The site on this EthD domain-containing protein from Pseudomonadota mixes nonpolar side chains with hydroxyl groups and charges of both signs, spread over helices, loops and a stretch of strand. A binder has to cover the greasy parts closely without stranding the polar groups among them.

Target sequence: MAFKSIALLKKKPGLTRQQFIDYYENNHAPLIVRLTPGIKAYHRNFIDWNGAFEAADGSETNFDCVTEVWFEDRAAYDKAMAVLTSPDVAQAIADDEENVFDRSKTRMFVVDETKSPIG

Starting design, a 90-residue minibinder: MNFAPYSFLGFAIIQLLERMRERGSYDERVRERKDALRRGEVTPEQMKEVLRIILADLDAHPDEEDPEARRIMVENLRALLDLIEREQQQ

Predicted structure:
């Protein structure tokens, strides 16, 4: 069974949606792929707010992208986390996050992914 | 260096603390530090404490990790600890 994590990323204040997409796709995502071993799949889902439900209580949504990362298994994920504790790797990623995200709004978590049988 | 837990580094450290919970190596001190990391509210001194706690746990449980991942993790966590200490002396 694949091991999956999700990140909720808020675009950096001052960026347009297209500037956010362009930077993430052309700079940040390639950097993550270069530095993180064992990525099985890596998807960014840039939210189109033009039809989304809003919170009934008026609260704001504090992200603009839902990012999904898959690893083959727990062991592959653990190795990736080990690499991410490298000071040089951590610094490179942190510097790049400052260019594209409001880091005070980032959420990251592991999920138990389940799927309905279709067909 | 930015040690805010809302980066990949912070997330990685939280996952290591979660592994300690799974092993039963979890106490009130560890819980408090994990919660602070989740809120982005750790000082460099608190981060050093967290790194030392994780290193001690890895040393106490040498067979519970993939050997290569464990070796990389120990090396990197010690490098982080040394880096924080050097920055505090400047």
């Amino acid at each position: 069974m694949a091991f999956k994590s999700i990140a909720l990323l808020k675009k950096k204040p001052g960026l347009t949606r297209q500037q956010f997409i362009d930077y993430y796709e052309n700079n940040h995502a390639p950097l993550i792929v270069r530095l993180t071993p064992g990525i099985k799949a890596y998807h960014r889902n840039f939210i189109d707010w033009n039809g989304a439900f809003e919170a009934a209580d008026g609260s704001e949504t504090n992200f603009d992208c839902v990012t999904e990362v898959w690893f083959e298994d727990r062991a592959a994920y653990d190795k990736a986390m080990a690499v991410l504790t490298s000071p040089d790797v951590a610094q490179a990623i942190a510097d790049d996050e400052e260019n594209v995200f409001d880091r005070s709004k980032t959420r990251m978590f592991v999920v138990d992914e389940t799927k309905s049988p279709i067909g | 260096m930015n040690f805010a837990p809302y980066s990949f580094l912070g997330f990685a450290i939280i996952q290591l603390l979660e592994r300690m919970r799974e092993r039963g190596s979890y106490d009130e001190r560890v819980r408090e530090r994990k919660d602070a990391l989740r809120r982005g509210e750790v000082t460099p001194e608190q981060m050093k404490e967290v790194l030392r706690i994780i290193l001690a746990d890895l040393d106490a449980h040498p067979d519970e990790e993939d050997p290569e991942a464990r070796r990389i993790m120990v090396e990197n966590l010690r490098a982080l600890l040394d880096l924080i200490e050097r920055e505090q002396q400047q």

All structures here are models, and each outcome is a prediction drawn from the modeled interface, not a measurement. The binder meets the target mainly through helices 1 and 4. Each mutant is made from, and compared with, the parent sequence, meaning the best design so far. Replacements are always in the binder.

## Mutant 1: N76L

Asn76, in helix 4, hydrogen-bonds to the target's Ala82 backbone and Thr85, and lies against Thr85 and Ser86. With leucine, predicted affinity falls sharply, and the parent sequence stays. The model cannot place this mutant reliably on the target. Leucine is similar in size but cannot hydrogen-bond through its side chain, so the amide probably matters.

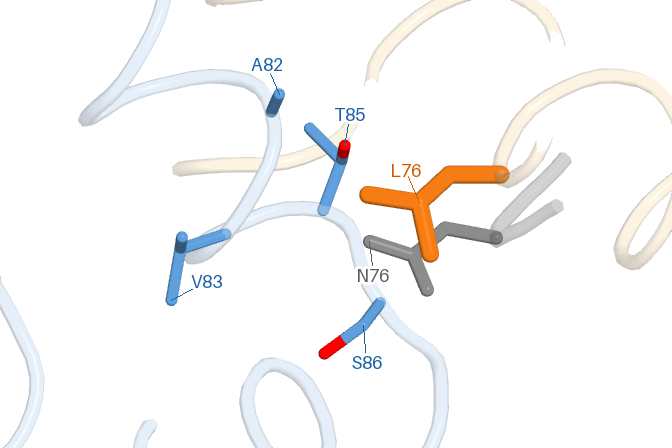
N76L beside target Ala82, Val83, Thr85 and Ser86, with the old side chain gray, the new one orange and target residues blue. The close-ups each come from a single predicted structure, whose polar contacts are dashed; a bond that most other predictions lack is treated as absent in the text.

## Mutant 2: R19Q+E22D

In helix 1, Arg19 forms a salt bridge with target Asp78 while lying against the like-charged Arg74, and Glu22 pairs with that same arginine. The mutant comes out behind in the prediction and is dropped. Gln19 only grazes those target residues, and the shorter Asp22 holds no lasting contact. Losing the salt bridges is the likely cost, though their shares cannot be separated.

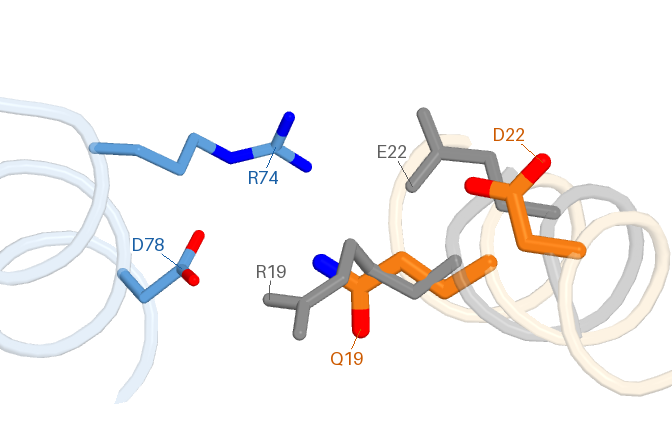
R19Q+E22D with target Arg74 and Asp78.

## Mutant 3: S7P

Ser7, at the start of helix 1, only brushes target Glu97, Arg103 and Met108. Proline is favored by the calculation and enters the parent sequence. Its ring rests on target Arg103 and Thr106, and the preceding loop rearranges. The Pro5 backbone now hydrogen-bonds to Arg103, while Tyr6 leaves target Arg103 and Ser104 for Gln91 and Ala94. Asn76 loses its bond to target Thr85. Proline suits a helix's first turn and may help position the loop in this background.

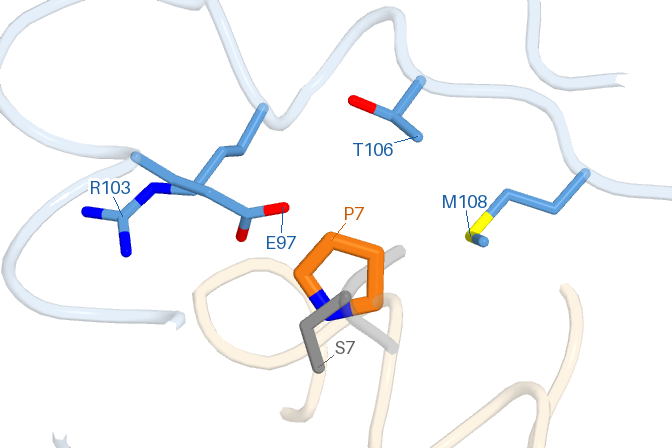
S7P with target Glu97, Arg103, Thr106 and Met108.

## Mutant 4: L16M+I72F

Leu16 in helix 1 skims target Thr85, and Ile72 in helix 4 sits on target Ala82. Predicted affinity holds level, so neither replacement is kept. Met16 reaches Thr85, Phe72 extends to target Lys79 and Val83, and Phe8 picks up target Glu97. The surface seems to accommodate the pair without rewarding the extra coverage.

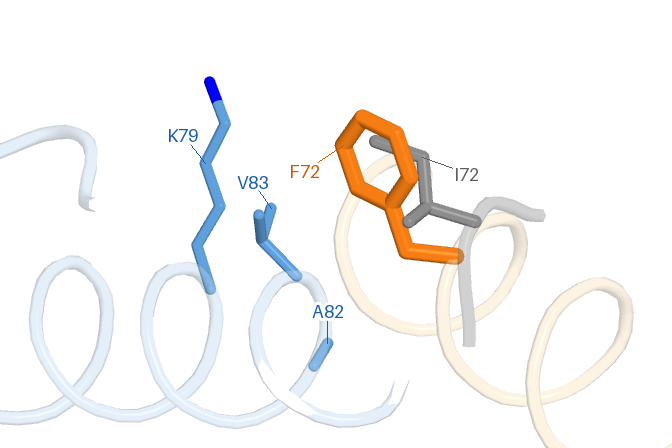
I72F with target Lys79, Ala82 and Val83.

## Mutant 5: Y6I+F8I+R19W

Tyr6 hydrogen-bonds to target Gln91 and touches Ala94. Phe8 nestles among target Ile32, Leu84, Ile93 and Met108, and Arg19 pairs with target Asp78. This mutant ranks lower and is set aside. Ile6 keeps only Ala94, Ile8 falls short of Ile32, and Trp19 hardly meets the target. The lost hydrogen bond, thinner nonpolar packing or missing salt bridge could each be responsible.

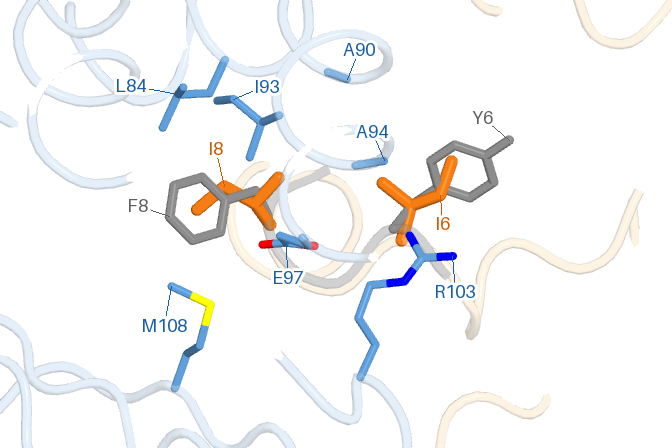
F8I and Y6I with target Leu84, Ala90, Ile93, Ala94, Glu97, Arg103 and Met108.

## Mutant 6: E22D+L77I+L80R

Glu22 pairs with target Arg74, while Leu77 and Leu80 of helix 4 cover target Thr85 and Pro87, respectively. The combination is predicted to be severely damaging and is discarded. Asp22 and Ile77 make no stable contact, and Arg80 merely brushes the region around Pro87. The binder's Pro5, Leu9 and Phe11 also lose contacts, suggesting a wider loosening that cannot be assigned to one replacement.

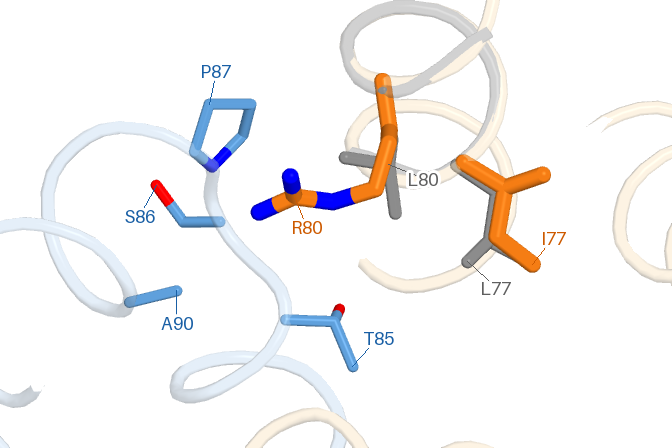
L80R and L77I with target Thr85, Ser86, Pro87 and Ala90.

## Mutant 7: A4D+A12V+E22Q

Ala4, in the opening loop, has no regular partner. Ala12 in helix 1 lightly touches target Met81, Leu84 and Thr85, and Glu22 pairs with target Arg74. The calculation finds little difference, and the parent sequence stands. Asp4 forms a salt bridge with target Arg103 but approaches the like-charged Glu98, Val12 presses on Met81 and Thr85, and Gln22 disengages. The loop's hydrogen bonds also shift, so gains and losses may cancel.

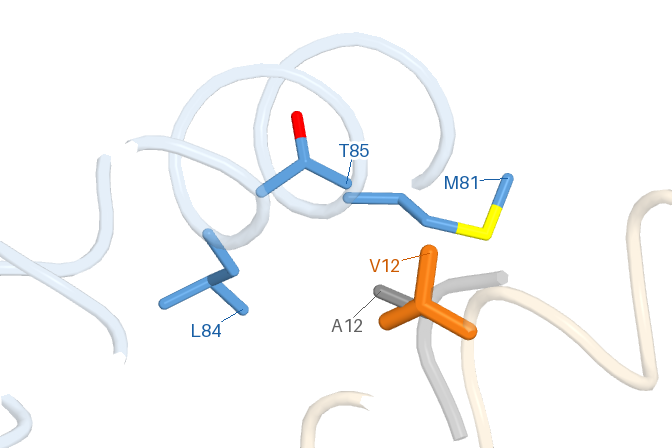
A12V with target Met81, Leu84 and Thr85.

## Mutant 8: N76R+L77I

Asn76 hydrogen-bonds to the target's Ala82 backbone, and neighboring Leu77 lies on target Thr85. The mutant is strongly disfavored by the calculation and is not kept. No trustworthy binding arrangement emerges. Arginine can donate hydrogen bonds but is probably too long to stand in for asparagine. This fits the N76L result, although Ile77 may share the blame.

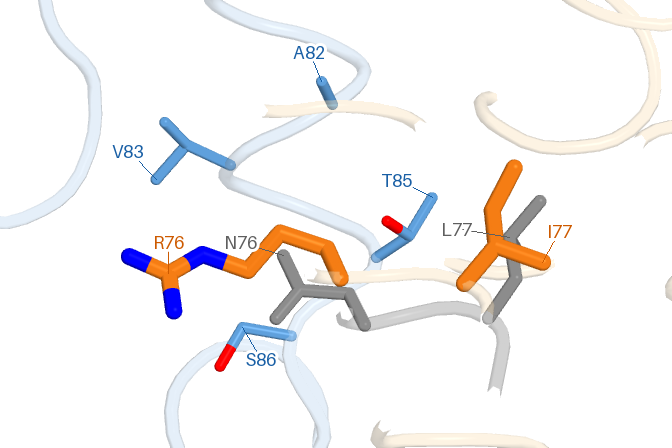
N76R+L77I with target Ala82, Val83, Thr85 and Ser86.

## Mutant 9: D59E+A79K

Asp59, in helix 3, makes no sustained target contact, and Ala79 in helix 4 touches target Pro87. Predicted affinity rises, and both replacements are carried forward. Glu59 remains off the interface, Lys79 still meets Pro87, and Gln15 gains a hydrogen bond to target Tyr77. Lysine's methylene chain may cover the proline ring better, but neither replacement is tested alone.

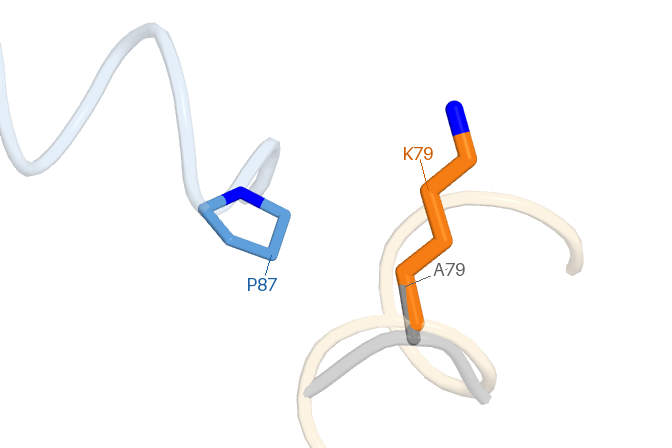
A79K with target Pro87.

## Mutant 10: G10N

Gly10 lies in helix 1 without a steady target partner. The mutant ranks higher and becomes the parent sequence. Asn10 has no lasting contact either, so the contacts do not explain the gain. Removing a flexible glycine may steady the helix.

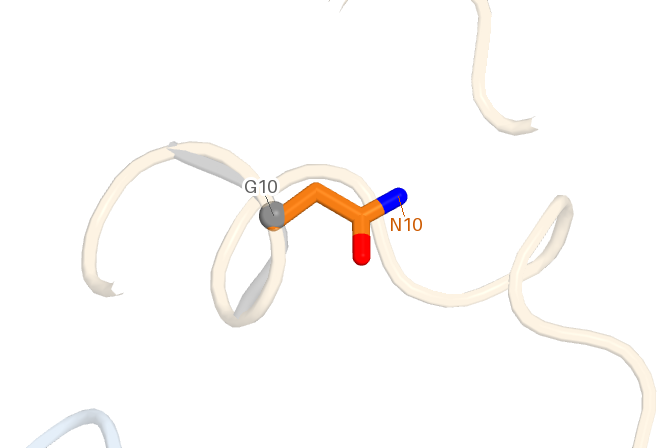
G10N, with no target residue close enough to be drawn.

## Mutant 11: L9Y

Leu9, in helix 1, rests against target Thr85 and Ala90. Tyrosine comes out far behind in the prediction, and leucine stays. Tyr9 touches the same residues, but the binder's Tyr6, Phe8 and Ala12 lose target Ala90, Ile32 and Leu84, respectively. The larger ring probably props this end of the helix away, a cost that added contacts at Arg19 and Glu68 do not repay.

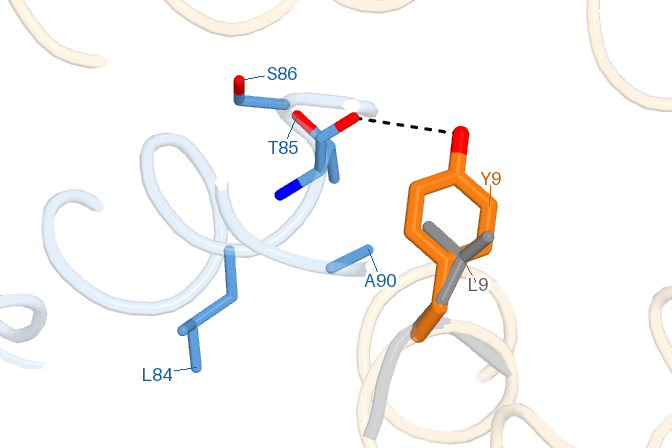
L9Y with target Leu84, Thr85, Ser86 and Ala90.

## Mutant 12: R19E

Arg19 is salt-bridged to target Asp78, with target Arg74 nearby. Reversing the charge makes predicted affinity fall steeply, and the mutant is dropped. Glu19 faces Asp78 without pairing with Arg74. Gln15 loses its hold on target Tyr77 and Met81, and Ala12 leaves target Leu84. Repulsion replacing attraction is the likely cause, consistent with the lower ranks of the mutants carrying Gln19 or Trp19.

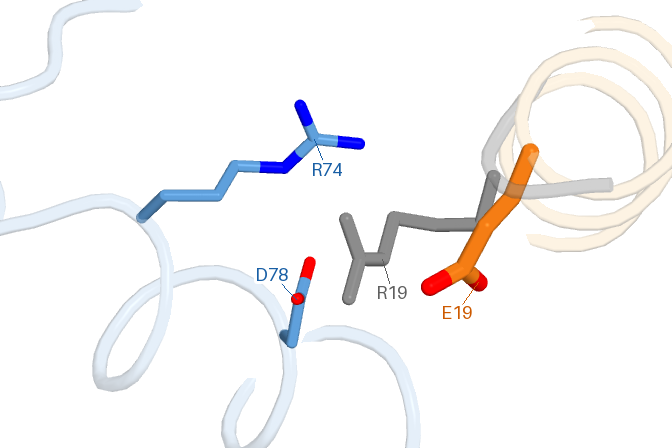
R19E with target Arg74 and Asp78.

## Mutant 13: I13L

Ile13, in helix 1, makes only glancing contact with target Thr85. Its isomer is disfavored by the calculation and is left out. Leu13 has no steady partner and Ala12 loses target Leu84, although Arg19 and Glu68 gain contacts. These small shifts explain little; the different branching may alter how the helix sits.

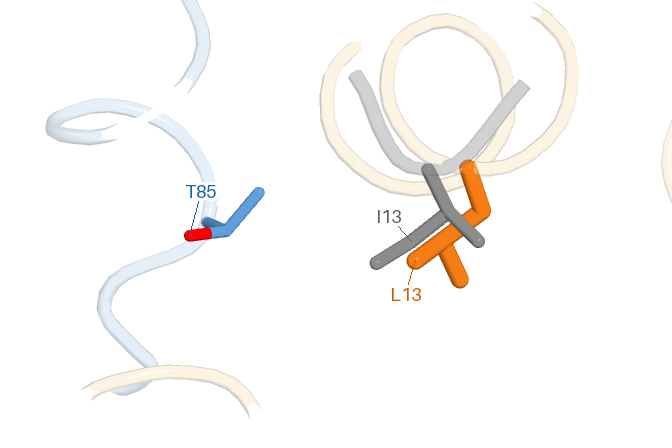
I13L with target Thr85.

## Mutant 14: P7V

Pro7 lies on target Arg103 and Thr106. Valine is predicted to be tolerated, with no clear gain, so proline remains. Val7 touches the same residues, which suggests that proline's backbone constraint is not essential in this parent sequence.

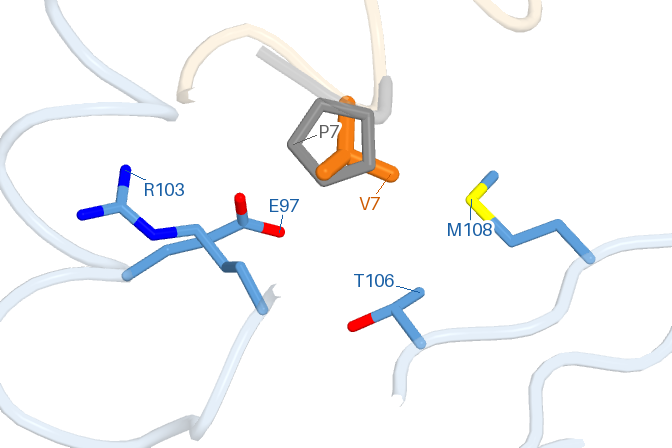
P7V with target Glu97, Arg103, Thr106 and Met108.

## Mutant 15: D27T+V42I+M73A

Asp27 and Val42 sit in binder loops with no regular target contact, while Met73 in helix 4 meets target Ala82. The set is predicted to be advantageous and joins the parent sequence. Thr27 and Ile42 stay off the interface, and Ala73 still reaches Ala82. The binder's Arg19, Glu68 and Ala69 gain packing on target Arg74, Lys79 and Asp78, respectively. A smaller residue at 73 may let helix 4 settle closer, but the loop replacements could also contribute.

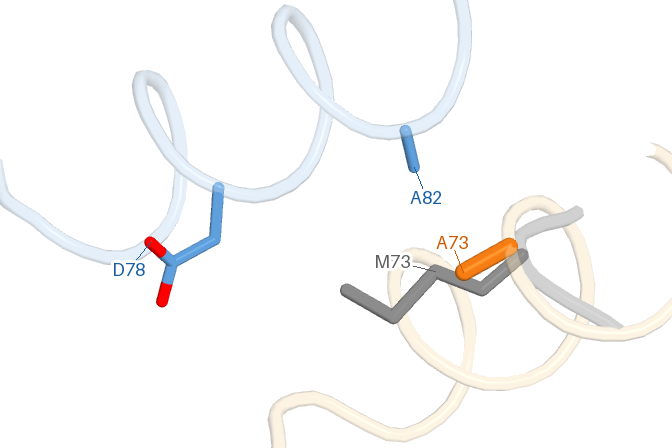
M73A with target Asp78 and Ala82.

## Mutant 16: F11S

Phe11, in helix 1, spans target Met81, Met108 and Phe109. With serine the design ranks lower, so phenylalanine stays. Ser11 retains only Met108, while Gln15 loses its hydrogen bond to target Tyr77 and Ala69 leaves target Asp78. A small polar side chain probably leaves this nonpolar patch poorly covered.

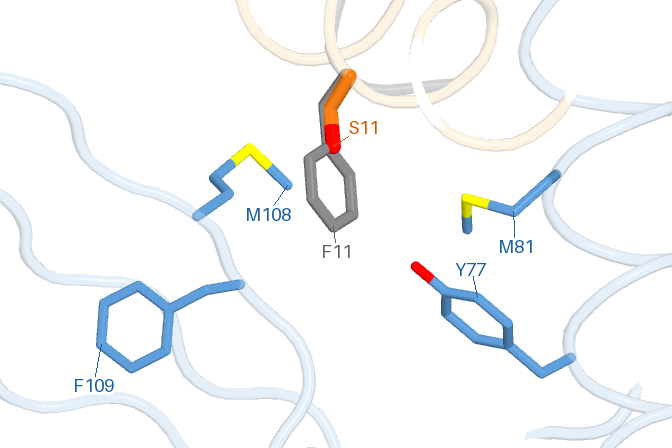
F11S with target Tyr77, Met81, Met108 and Phe109.

## Mutant 17: L77M

Leu77 sits against target Thr85. Predicted affinity is essentially unchanged, and the replacement is not adopted. Met77 keeps the contact, and Leu80 now reaches Thr85 too. Flexible, nonpolar methionine apparently fills the space as well as leucine does.

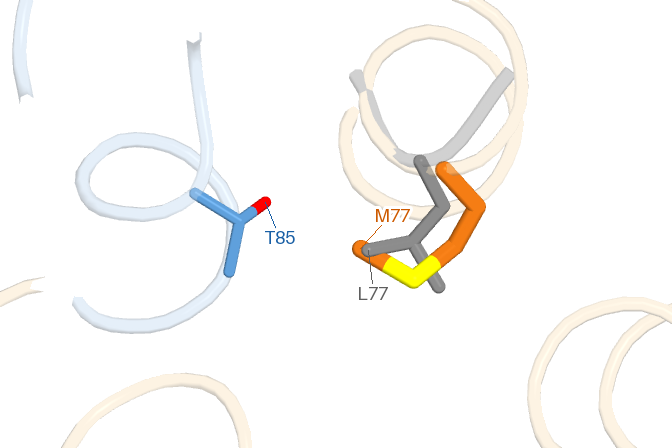
L77M with target Thr85.

## Mutant 18: F11M+Q15Y+L80F

Phe11 covers target Met81, Met108 and Phe109. Gln15 hydrogen-bonds to target Tyr77 and touches Met81, and Leu80 lies on target Pro87. The mutant comes out behind in the prediction and is not kept. Met11 loses Met81, Tyr15 trades the Tyr77 hydrogen bond for bonds to target Arg74 and Asp78, and Phe80 stays on Pro87. Pro7 also shifts from target Arg103 to Met108. Losing the ring at 11 would fit the F11S result, but the other replacements may matter as much.

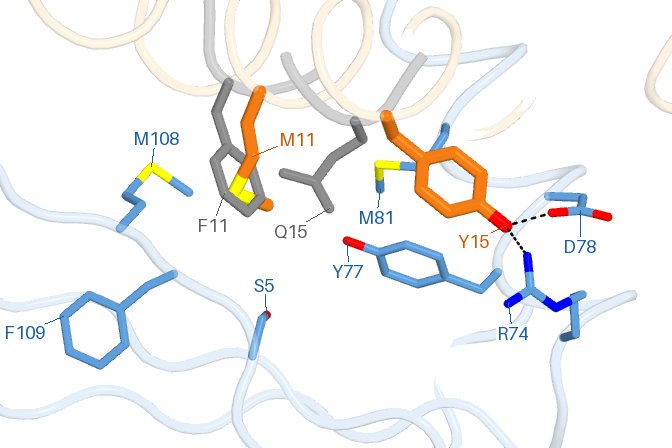
Q15Y and F11M with target Ser5, Arg74, Tyr77, Asp78, Met81, Met108 and Phe109.

## Mutant 19: P7S

Pro7 rests on target Arg103 and Thr106. Restoring the original serine leaves the rank about the same, and proline is retained. Ser7 only skims the target, while Phe8 gains target Leu84. Proline's earlier advantage therefore seems to depend on the background, perhaps because later replacements steady the helix in other ways.

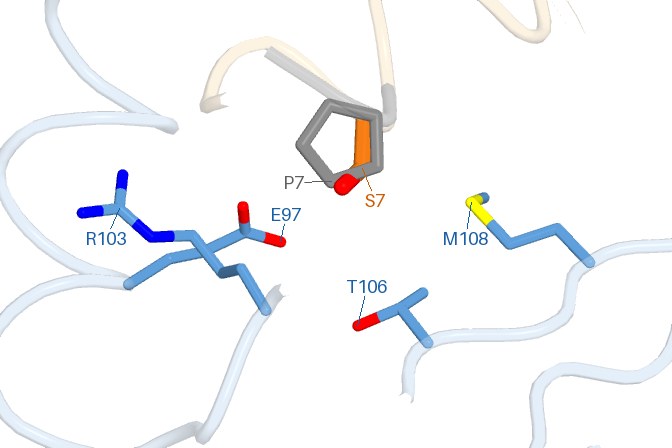
P7S with target Glu97, Arg103, Thr106 and Met108.

## The resulting design

The best design is mutant 15, carrying S7P+G10N+D27T+V42I+D59E+M73A+A79K. Its predicted affinity is far above that of the start, and its interface is modeled with confidence.

Final sequence: MNFAPYPFLNFAIIQLLERMRERGSYTERVRERKDALRRGEITPEQMKEVLRIILADLEAHPDEEDPEARRIAVENLRKLLDLIEREQQQ

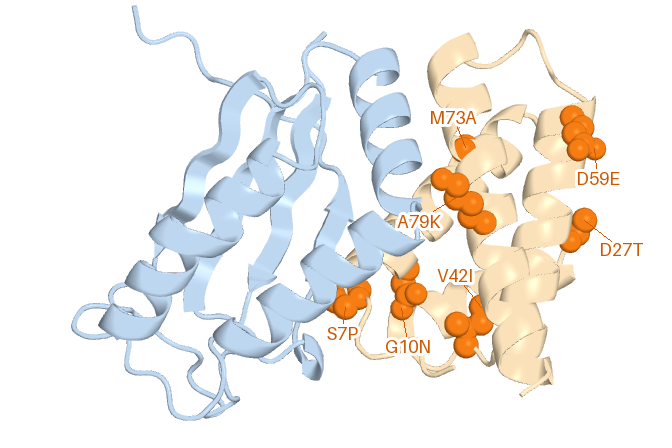
The final complex, with the target pale blue, the binder pale orange and side chains that differ from the start as orange spheres.

## What this target wants

Along helix 1, the predictions favor nonpolar side chains of matched size. Phe8 reaches target Ile32, Ile93 and Met108, Phe11 covers target Met81, Met108 and Phe109, and Leu9 fits against target Thr85 and Ala90. They disfavor tyrosine at 9, serine at 11 and leucine in place of Ile13. Farther along, Gln15 hydrogen-bonds to target Tyr77, and the predictions favor a positive Arg19 opposite target Asp78, with an acid there especially to be avoided. Glu22 pairs with target Arg74, but its own contribution is never isolated.

On helix 4, the predictions favor Asn76, a short amide bonded to the target's Ala82 backbone, and neither mutant that replaces it docks reliably. Nonpolar packing surrounds it, with leucine or methionine at 77 on target Thr85 and Leu80 on target Pro87. Ala73 and Lys79 are favored only as parts of combinations, while Ile77 and Arg80 appear only in strongly disfavored ones.

Position 7 accepts proline, valine or serine in the later designs, and asparagine is favored over glycine at 10 without any steady target contact. Overall, the predictions favor keeping both helices closely seated with their key polar pairings intact, and they show no benefit from added bulk alone.